# A nanobody against a Pedobacter cyclic nucleotide-binding protein

The target, a cyclic nucleotide-binding protein from Pedobacter: MKITETDSRKTRLESILRNEIIPKLEAIMGPIKESCIETLMENCKLKAVIKDQYIEEGGSFEDGNMHYLHSGIARSCYYDPDIDKPIISRIWKKQEVMFDVNSFVNSGIRTEAIQMLEDGELISISYYSLKHILETYPKMLLLLLYLQAEREKHNKFYQHLLKLTVEERVRLYLNDNPTLCNRINKDCIALHLGISRSKFSSAYTLYKQQKDAQTA

The starting nanobody: EVQLLESGGGLVQPGGSLRLSCAASGFLIEYNDMSWVRQAPGKGPEWVSGINSVGDKTYYADSVKGRFTISRDNSKNTLYLQMNSLRAEDTAVYYCAKPEGFPFSVDAAYRGQGTLVTVSS

Co-folded model of the target and the binder:
């Protein structure tokens, strides 16, 4: 018997939801009704995505989505005309939820794009469907509180990084994110950390030398 | 260099108490969820407890609920596990971990060398 790609994709979506996402949600909010899980399966879409693909663009509320990054790395970015290059506000890693809580809650304009930095896989839900789920299963509002707390944690870490010297900023960031340098362009990391390519390169060389020496 | 250095293990009688400490360096626990994982002799690793970065949400395996308390002191970059009413089945090497993803699984981006807890009469 042949299994079509549509059936395989639906089976894979269900597996990821039940084995990865639902346990996370239950840790946040307690047991989740089977009817809620079924509604998530009906409204979530599994998407294969490729490096450099834009998965979110700035725009209206109705075009917004929440994305679970099952695999791959992505960046949030916007254009600053004074700098004439992208500003990278966040680098997203696997198992993170890419979601702008403020635009969703306030029905506001989304101002940043999200771009893949390597091939990956997403589970996505539209703002419309998410709103419906939250109205039907109000306990799911605890997800929004959790995501806002995670955003605050990342923002506090980033604010701390900006107070450090370039060498300490690079060291702390790379220690906190041990796989990124081997997977994404170092120019992207330098932009995210708000330092020039040449200063990042120098700090990275020092970081590698210290790590190879295993610090006496 | 990232290090997690556990201490406070030892030999204790059933019903006794121990307090484990984990000194972290090379990263700031303040911005990270943290966890404890244990491994009994001849067995696979078992998640014990987790705590979010602020410290206001704590998680426990059913086997230790009500007996163990996880805590953190972000100003000292240190994680703690208070273990009360210890039982023979708590005998294990206890590891402090920076989890890979959730603070309630055995997956870790970093974990320490561990500290041995032996509960025996």
């Amino acid at each position: 018997m042949k299994i079509t790609e549509t059936d395989s994709r639906k089976t894979r979506l269900e597996s990821i939801l039940r084995n990865e996402i639902i346990p996370k949600l239950e840790a946040i909010m307690g047991p989740i009704k089977e009817s809620c899980i079924e509604t998530l399966m009906e409204n979530c879409k599994l998407k294969a995505v490729i490096k450099d693909q834009y998965i979110e663009e700035g725009g209206s509320f109705e075009d917004g989505n929440m994305h679970y990054l099952h695999s791959g790395i992505a960046r949030s970015c916007y254009y600053d005309p004074d700098i004439d290059k992208p500003i990278i506000s966040r680098i997203w890693k696997k198992q993170e939820v890419m979601f702008d809580v403020n635009s969703f809650v306030n029905s506001g304009i989304r101002t940043e794009a999200i771009q893949m930095l390597e091939d990956g896989e997403l589970i996505s839900i539209s703002y419309y469907s998410l709103k419906h789920i939250l109205e039907t299963y109000p306990k799911m509002l605890l997800l929004l509180l959790y995501l806002q707390a995670e955003r605050e944690k990342h923002n506090k870490f980033y604010q701390h990084l900006l107070k450090l010297t370039v060498e300490e900023r690079v060291r702390l960031y790379l220690n906190d994110n041990p796989t990124l340098c081997n997977r994404i362009n170092k120019d992207c990391i330098a932009l995210h950390l708000g330092i020039s390519r040449s200063k990042f390169s120098s700090a990275y060389t020092l970081y590698k030398q210290q790590k190879d020496a295993q610090t006496a | 260099e990232v290090q997690l250095l556990e201490s406070g293990g030892g030999l204790v009688q059933p019903g006794g108490s121990l307090r484990l400490s984990c000194a972290a360096s090379g990263f700031l626990i303040e911005y990270n969820d943290m966890s404890w994982v244990r491994q009994a002799p001849g067995k696979g690793p078992e998640w014990v407890s987790g705590i979010n970065s602020v410290g206001d949400k704590t998680y426990y395996a059913d086997s230790v609920k009500g007996r163990f308390t996880i805590s953190r002191d972000n100003s000292k970059n240190t994680l703690y596990l208070q273990m009360n009413s210890l039982r023979a089945e708590d005998t294990a090497v206890y590891y402090c971990a920076k989890p890979e993803g959730f603070p309630f699984s055995v997956d870790a981006a970093y974990r320490g060398q561990g500290t041995l807890v032996t509960v025996s009469s």

The site is mostly helical. One patch of the target includes Lys24, Ala27 and Ile28, another runs from Tyr146 to His160, and a third from Leu172 to Pro178, with Lys94 and Gln95 contributed by a loop and strand.

At the outset, the binder's CDR1 lays Leu28 and Tyr31 against the surface around target His160, while CDR3 sets Phe102 on target Lys24 and Phe104 on target Ala27. Binder Val2, Gly26 and Tyr110 gather around target Asn175.

Numbering is sequential along each chain and follows no antibody scheme. All structures and binding outcomes here are computed, not measured.

## CDR1 and the surface from target Lys153 to Asp176

Round 1 makes N32S in CDR1, under which predicted affinity for the target holds steady. Asn32 hydrogen-bonds to target Asp176, whereas the shorter serine only grazes target Lys153. Meanwhile binder Lys98 forms a salt bridge with Asp176 and binder Ala109 settles on target Pro178, which may offset the loss. The starting design remains the running best.

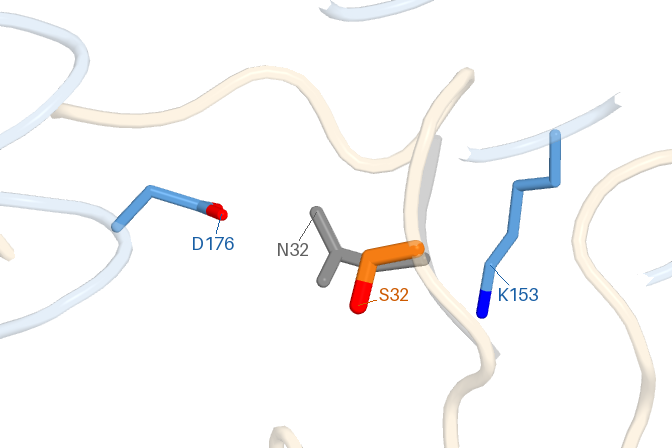
N32S beside target Lys153 and Asp176, with the old side chain in gray, the new one in orange and target residues in blue. Here and below, any dashes link polar atoms that lie close in one sampled model; the text counts only contacts that most of the models share.

Round 2 pairs mutations in CDR1 and CDR3, G26Q/E100S, after which the binder is expected to bind less tightly. In the running best, Gly26 makes a backbone hydrogen bond to target Asn175, and Glu100 brushes target Lys94 and Gln95. The variant cannot be placed reliably on the target, so contacts cannot tell us which mutation costs more. Neither is kept.

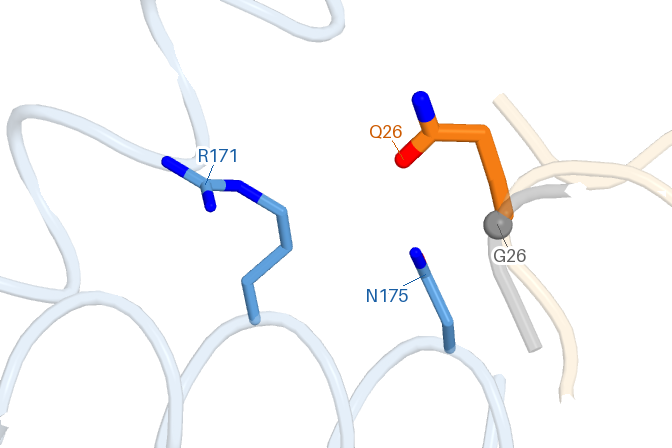
G26Q with target Arg171 and Asn175.

Once Y31F is introduced in round 3, the modelled interaction strengthens. This CDR1 ring lies against target Lys156, Phe157 and His160 both before and after, so the contacts do not explain the gain. Perhaps, in this pose, the tyrosine hydroxyl gives up water without finding a good partner. Phe31 is carried forward in the new running best.

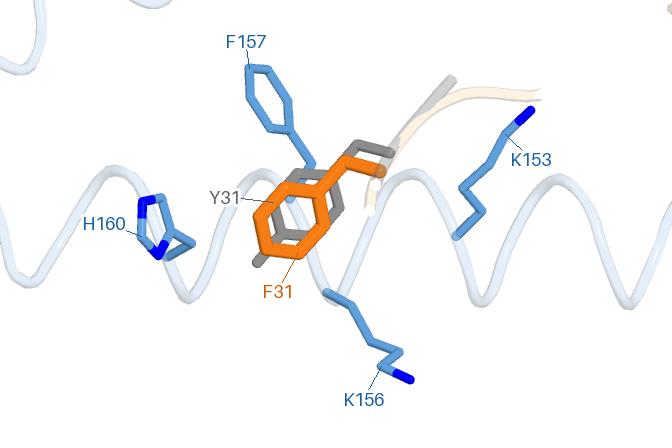
Y31F among target Lys153, Lys156, Phe157 and His160.

## CDR2 and CDR3 around target Lys24, Gln95 and Tyr146

Following N52L/E100D in round 4, the target is predicted to be bound far better than by the running best. In CDR2, Asn52 has no stable partner, while leucine just reaches target Tyr146. In CDR3, Glu100 rests against target Lys94, and the shorter aspartate turns that contact into a salt bridge.

Other residues adjust too. Binder Val54 now meets target Tyr146 and Ala149, binder Phe31 trades target His160 for Lys153, and binder Asp33 no longer sits close to the like charge of target Glu150. Better nonpolar packing and better electrostatics could both contribute, but the mutations arrive together and neither can take the credit. Both are kept.

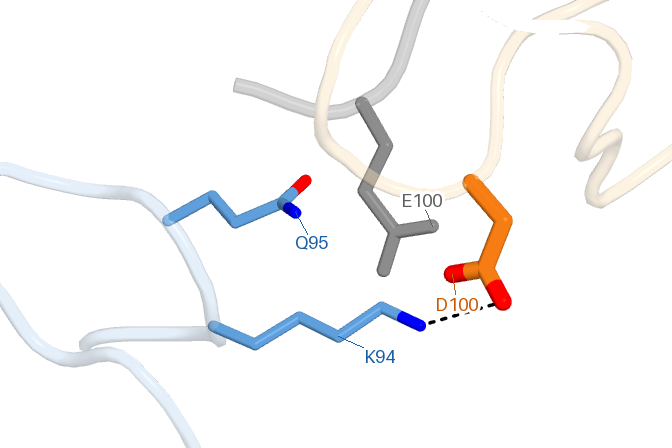
E100D with target Lys94 and Gln95.

In round 5, the F102W substitution in CDR3 is neutral with respect to predicted affinity. Tryptophan preserves the phenylalanine's contact with target Lys24 and its backbone hydrogen bond to target Gln95, and also leans on that glutamine. The larger ring brings no clear benefit here, and the running best keeps Phe102.

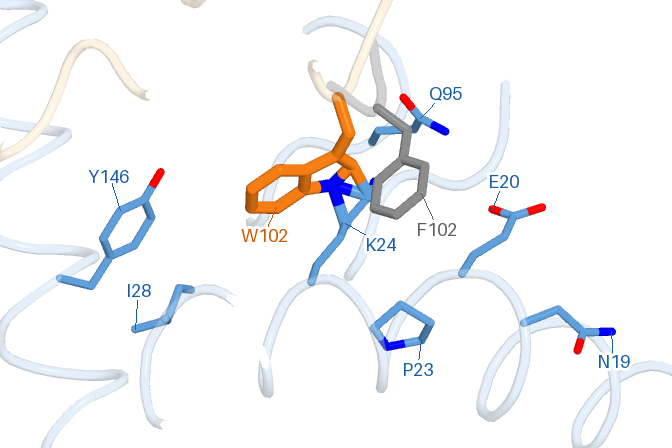
F102W with target residues including Lys24, Ile28, Gln95 and Tyr146.

Round 6 combines that mutation with one in CDR1, and D33N/F102W renders the binder stickier toward the target in the prediction. Trp102 now lies against target Lys24, Ile28 and Tyr146, whose aliphatic and aromatic surfaces suit a broad indole, and the backbone bond to Gln95 is gone. Binder Lys57 gains a hydrogen bond to the backbone of target Ala27. Binder Lys98 loses its bond to the backbone of target Asp176, and binder Asp100 its salt bridge with target Lys94.

Since F102W alone is neutral, D33N makes the difference, at least alongside tryptophan. Yet position 33 has no steady target contact just before or after this change, so removing its charge presumably acts indirectly. Both mutations join the running best.

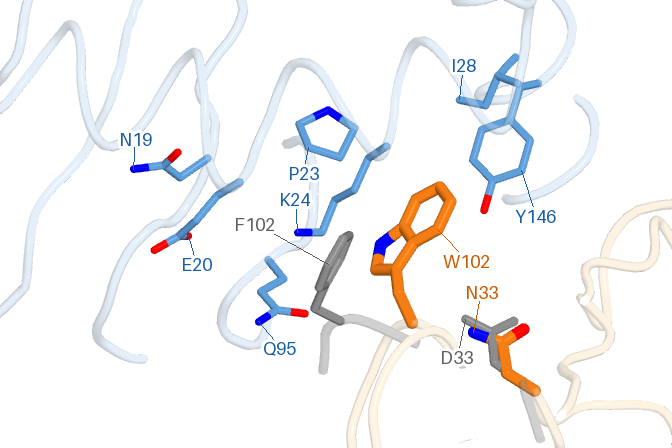
D33N/F102W with target residues including Lys24, Ile28, Gln95 and Tyr146.

Under G101F/A109E, both in CDR3, computed affinity goes down in round 7. Gly101 only skims target Gln95, while phenylalanine presses on target Gln95 and Glu96. Glu109 reaches target Pro178, where alanine has no lasting contact. The bonds from binder Lys98 and Asp100 return as well, and binder Trp102 touches Gln95. These added contacts do not account for the decline, and the pair is dropped.

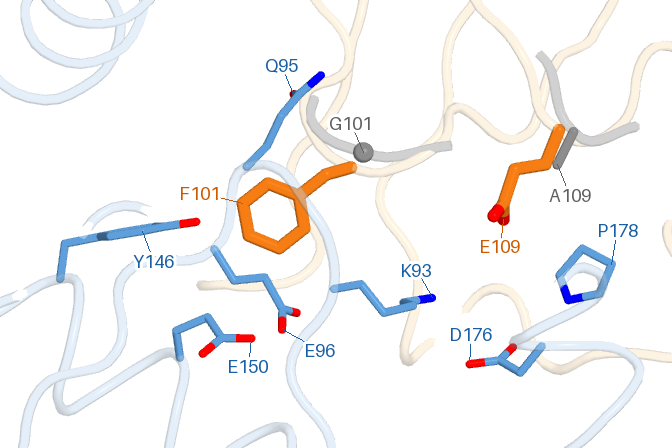
G101F/A109E with target residues including Gln95, Glu96, Asp176 and Pro178.

Following L52N/G101Y in round 8, the binder is expected to hold the target less tightly. Restoring Asn52 removes the light touch on target Tyr146, while Tyr101 lies against the target's acidic Glu96 and Glu150. The pose shifts: binder Phe31 moves from target Lys153 back to His160, binder Val54 leaves Tyr146, and binder Ser53 swaps its backbone hydrogen bond to Lys153 for simple packing. This undoes part of the arrangement seen in round 4, though either mutation could be responsible. The running best stands.

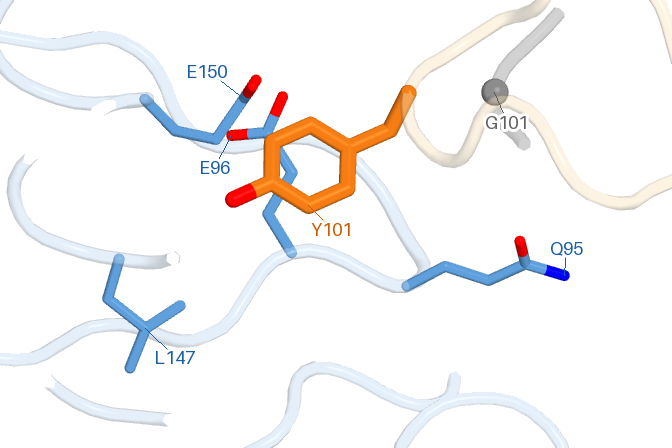
G101Y with target Gln95, Glu96, Leu147 and Glu150.

Once K57V/W102A is introduced in round 9, the predicted interaction weakens greatly. In CDR2, Lys57 hydrogen-bonds to the backbone of target Ala27 and Ile28; valine has no side-chain donor and merely rests on Ala27. Ala102 recovers the backbone bond to target Gln95 but gives up the indole's contacts with target Lys24, Ile28 and Tyr146. Binder Tyr59 also loses its hydrogen bond to Ala27, and binder Phe104 its packing there. The whole patch appears to loosen, and both mutations are discarded.

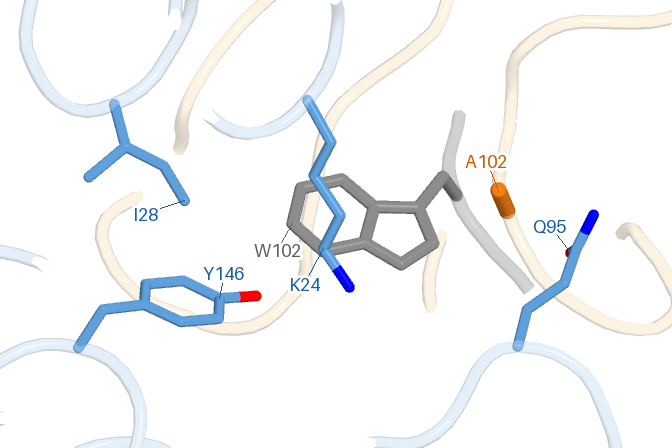
W102A with target Lys24, Ile28, Gln95 and Tyr146.

Following G101F alone in round 10, the target is predicted to be bound worse than by the running best. The ring adds packing against target Lys94 and Gln95, while binder Tyr110 stops packing against target Asn175. Every variant with an aromatic residue at 101 has fared worse, and this one isolates the effect. CDR3 may need glycine's small size or backbone freedom, so that a ring costs more than its contacts repay. Gly101 stays.

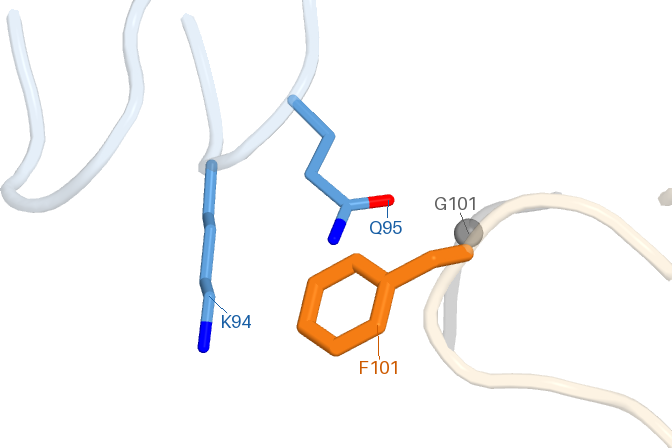
G101F with target Lys94 and Gln95.

## CDR1 and CDR2 along the target's Lys153 helix

In round 11, the CDR1 double substitution L28H/F31N sharply reduces predicted affinity. In the running best, Leu28 sits against target His160, and Phe31 spans target Lys153, Lys156 and Phe157. The variant has no dependable placement, so its contacts are unknown. Polar replacements plausibly make a poor match for a surface of rings and lysine methylenes, but their effects cannot be separated. Neither is retained.

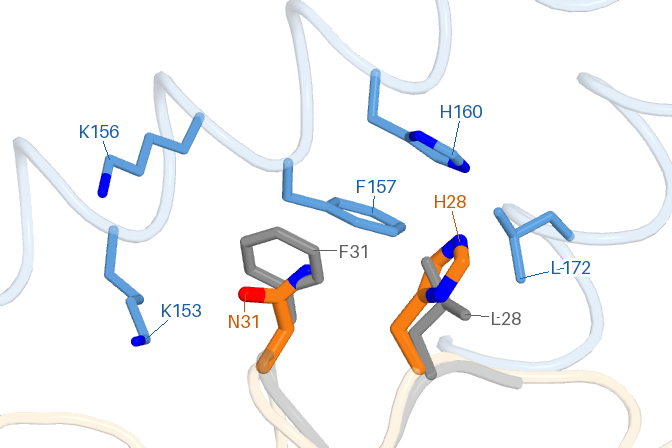
L28H/F31N laid onto the earlier design's pose, with target Lys153, Lys156, Phe157, His160 and Leu172.

In round 12, the reversion F31Y leaves the modelled binder no more or less sticky. Either ring contacts target Lys153, Lys156 and Phe157. Phenylalanine's advantage in round 3 thus seems to depend on context: the ring then lay against target His160, and its present setting may accommodate a hydroxyl more easily. The running best keeps Phe31.

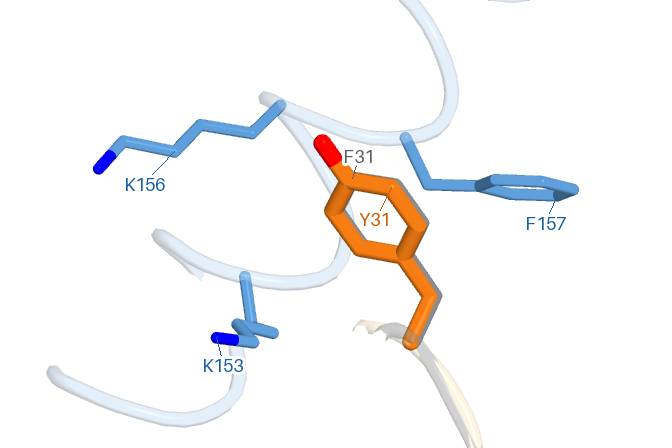
F31Y with target Lys153, Lys156 and Phe157.

Round 13 tries N32S on the current background, and predicted affinity holds steady. By now Asn32 only grazes target Asp176, and serine has no steady partner. Binder Lys98 forms a salt bridge with Asp176, as in round 1, and binder Leu28 gains contact with target Leu172. Neither brings a clear net gain, so Asn32 remains.

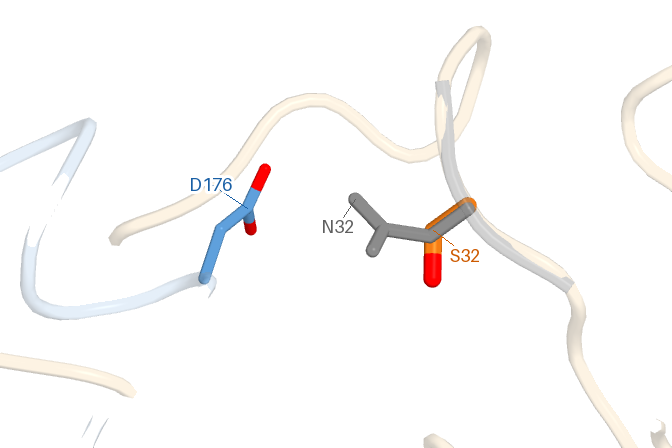
N32S with target Asp176.

Following F27A/E30L in CDR1, the binder of round 14 is expected to bind far less tightly. Binder position 27 makes only glancing contact with target Leu172 and Asp176, whichever residue it holds. Leu30 gains a backbone hydrogen bond to target Lys153, which Glu30 hardly reaches.

These direct contacts explain little. However, binder Arg72 now lies close to that same lysine, and removing an acid may leave their repulsion uncompensated. Phe27 may also support the shape of CDR1 from within, as an aromatic residue there often does in antibodies. The pair is set aside.

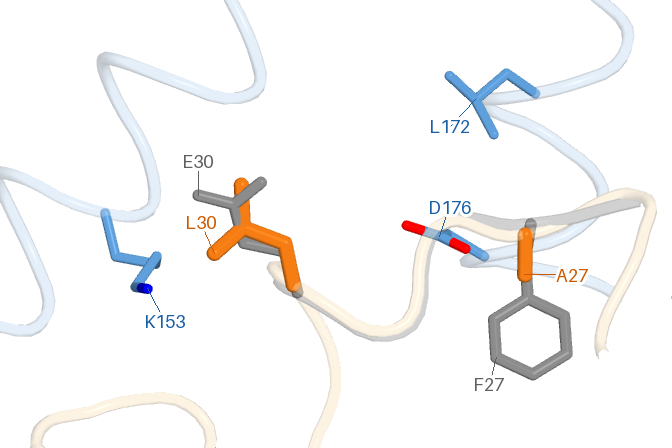
F27A/E30L with target Lys153, Leu172 and Asp176.

Once S53A is introduced into CDR2 in round 15, the computed interaction persists essentially unaltered. Ser53 makes a backbone hydrogen bond to target Lys153, whereas alanine only brushes it, so that bond seems to be worth little on balance. The running best retains serine.

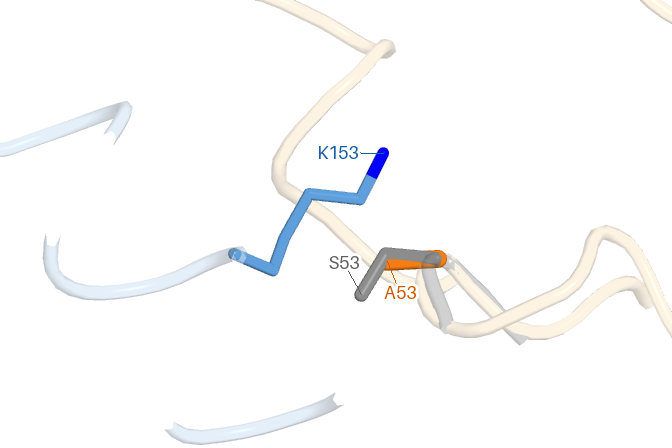
S53A with target Lys153.

## CDR2 and its neighbours at target Ala27 and Tyr146

Following K57F/Y59M in round 16, the target is predicted to be bound far worse than by the running best. Lys57 hydrogen-bonds to the backbone of target Ala27 and Ile28, and Tyr59 to that of Ala27. Neither new side chain can donate such a bond: Phe57 scarcely reaches these residues, and Met59 keeps only the packing on Ala27.

New contacts from binder Leu52 to target Tyr146 and from binder Lys98 to target Asp176 do not make up the deficit. Together with round 9, this suggests that the exposed backbone here favors polar partners. Both mutations are dropped.

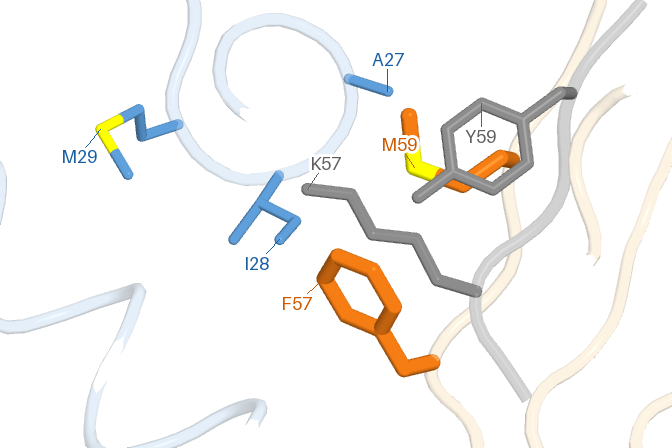
K57F/Y59M with target Ala27, Ile28 and Met29.

In round 17, the V54Y/W102M substitutions in CDR2 and CDR3 greatly reduce predicted affinity. In the running best, Val54 fits against target Tyr146, Ala149 and Glu150, and Trp102 against target Lys24, Ile28 and the same tyrosine. No trustworthy pose emerges for the variant. Tyr54 might crowd its site, or the flexible Met102 might fail to replace a flat ring, but both explanations are conjecture. The running best is unchanged.

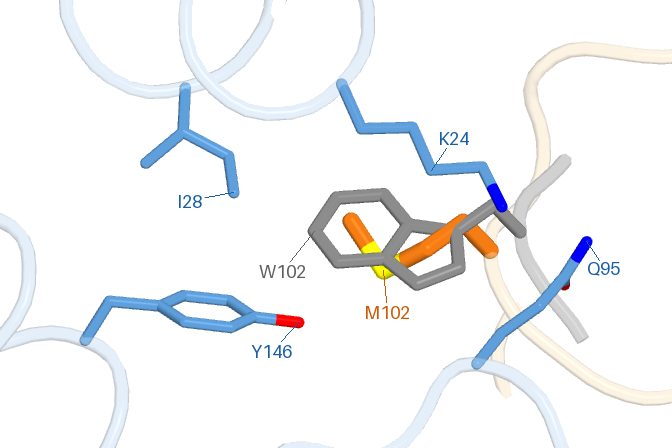
W102M with target Lys24, Ile28, Gln95 and Tyr146.

## The CDR1 edge at target Asn175

In round 18, G26D/L52V renders the binder less sticky in the prediction. Asp26 keeps glycine's backbone hydrogen bond to target Asn175 and adds a salt bridge with target Arg171. In CDR2, Val52 touches target Tyr146 as lightly as leucine does. The cost may lie in binder Arg72 again approaching target Lys153, or in the loss of glycine's flexibility, though the contacts do not settle it. Neither mutation is carried forward.

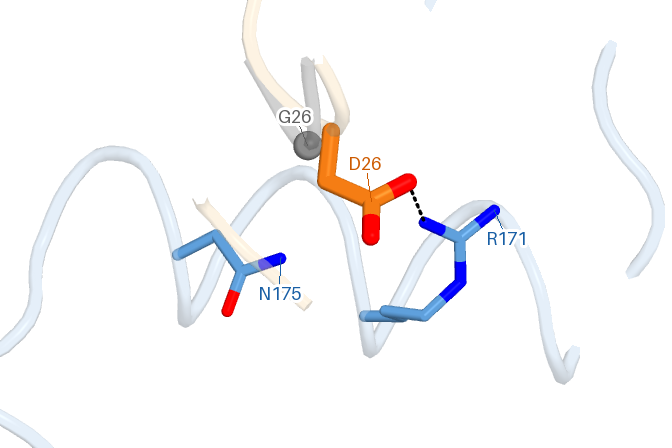
G26D with target Arg171 and Asn175.

## The interface as a whole

The best design overall comes from round 6. It carries Y31F/D33N/N52L/E100D/F102W and is predicted to bind far better than the starting nanobody, with a confidently modelled interface.

Its sequence: EVQLLESGGGLVQPGGSLRLSCAASGFLIEFNNMSWVRQAPGKGPEWVSGILSVGDKTYYADSVKGRFTISRDNSKNTLYLQMNSLRAEDTAVYYCAKPDGWPFSVDAAYRGQGTLVTVSS

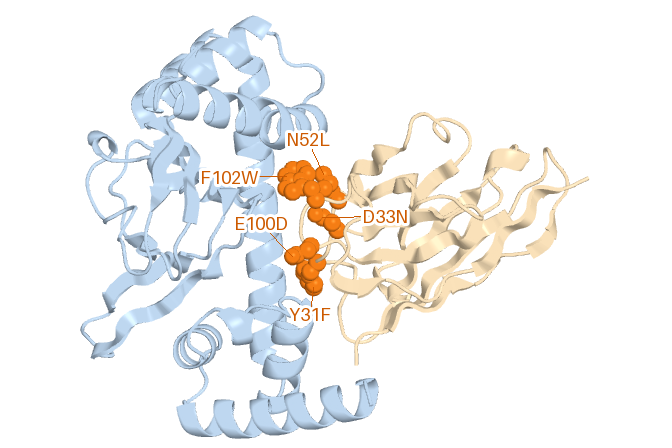
The whole final complex, with the target in pale blue, the binder in pale orange and side chains that differ from the start as orange spheres.

The predictions favor a binder that lays nonpolar side chains along the target's helices. That means an aromatic ring at 31 against target Lys153, Lys156 and Phe157, leucine at 28 against target His160, and a compact valine at 54 by target Tyr146 and Ala149. Tryptophan at 102, accompanied by neutral Asn33, bridges target Lys24, Ile28 and Tyr146, while binder Phe104 covers target Ala27. Binder Leu52 and Asp100 are favored as a pair, although neither is a major contact in the final complex.

Hydrogen bonds complete the interface. The predictions favor donors such as binder Lys57 and Tyr59 facing the backbone around target Ala27, and binder Gly26 and Tyr110 keep their bonds to target Asn175. Binder positions 32 and 53 tolerate the small replacements tried.

The predictions disfavor an aromatic residue in place of binder Gly101. On the less direct evidence of paired mutations, they also disfavor polar residues at 28 and 31, nonpolar ones at 57 and 59, losing the ring at 102, and replacing Phe27 and Glu30 together. Extra contacts alone are a poor guide on this target, since several variants gain them and still lose predicted affinity.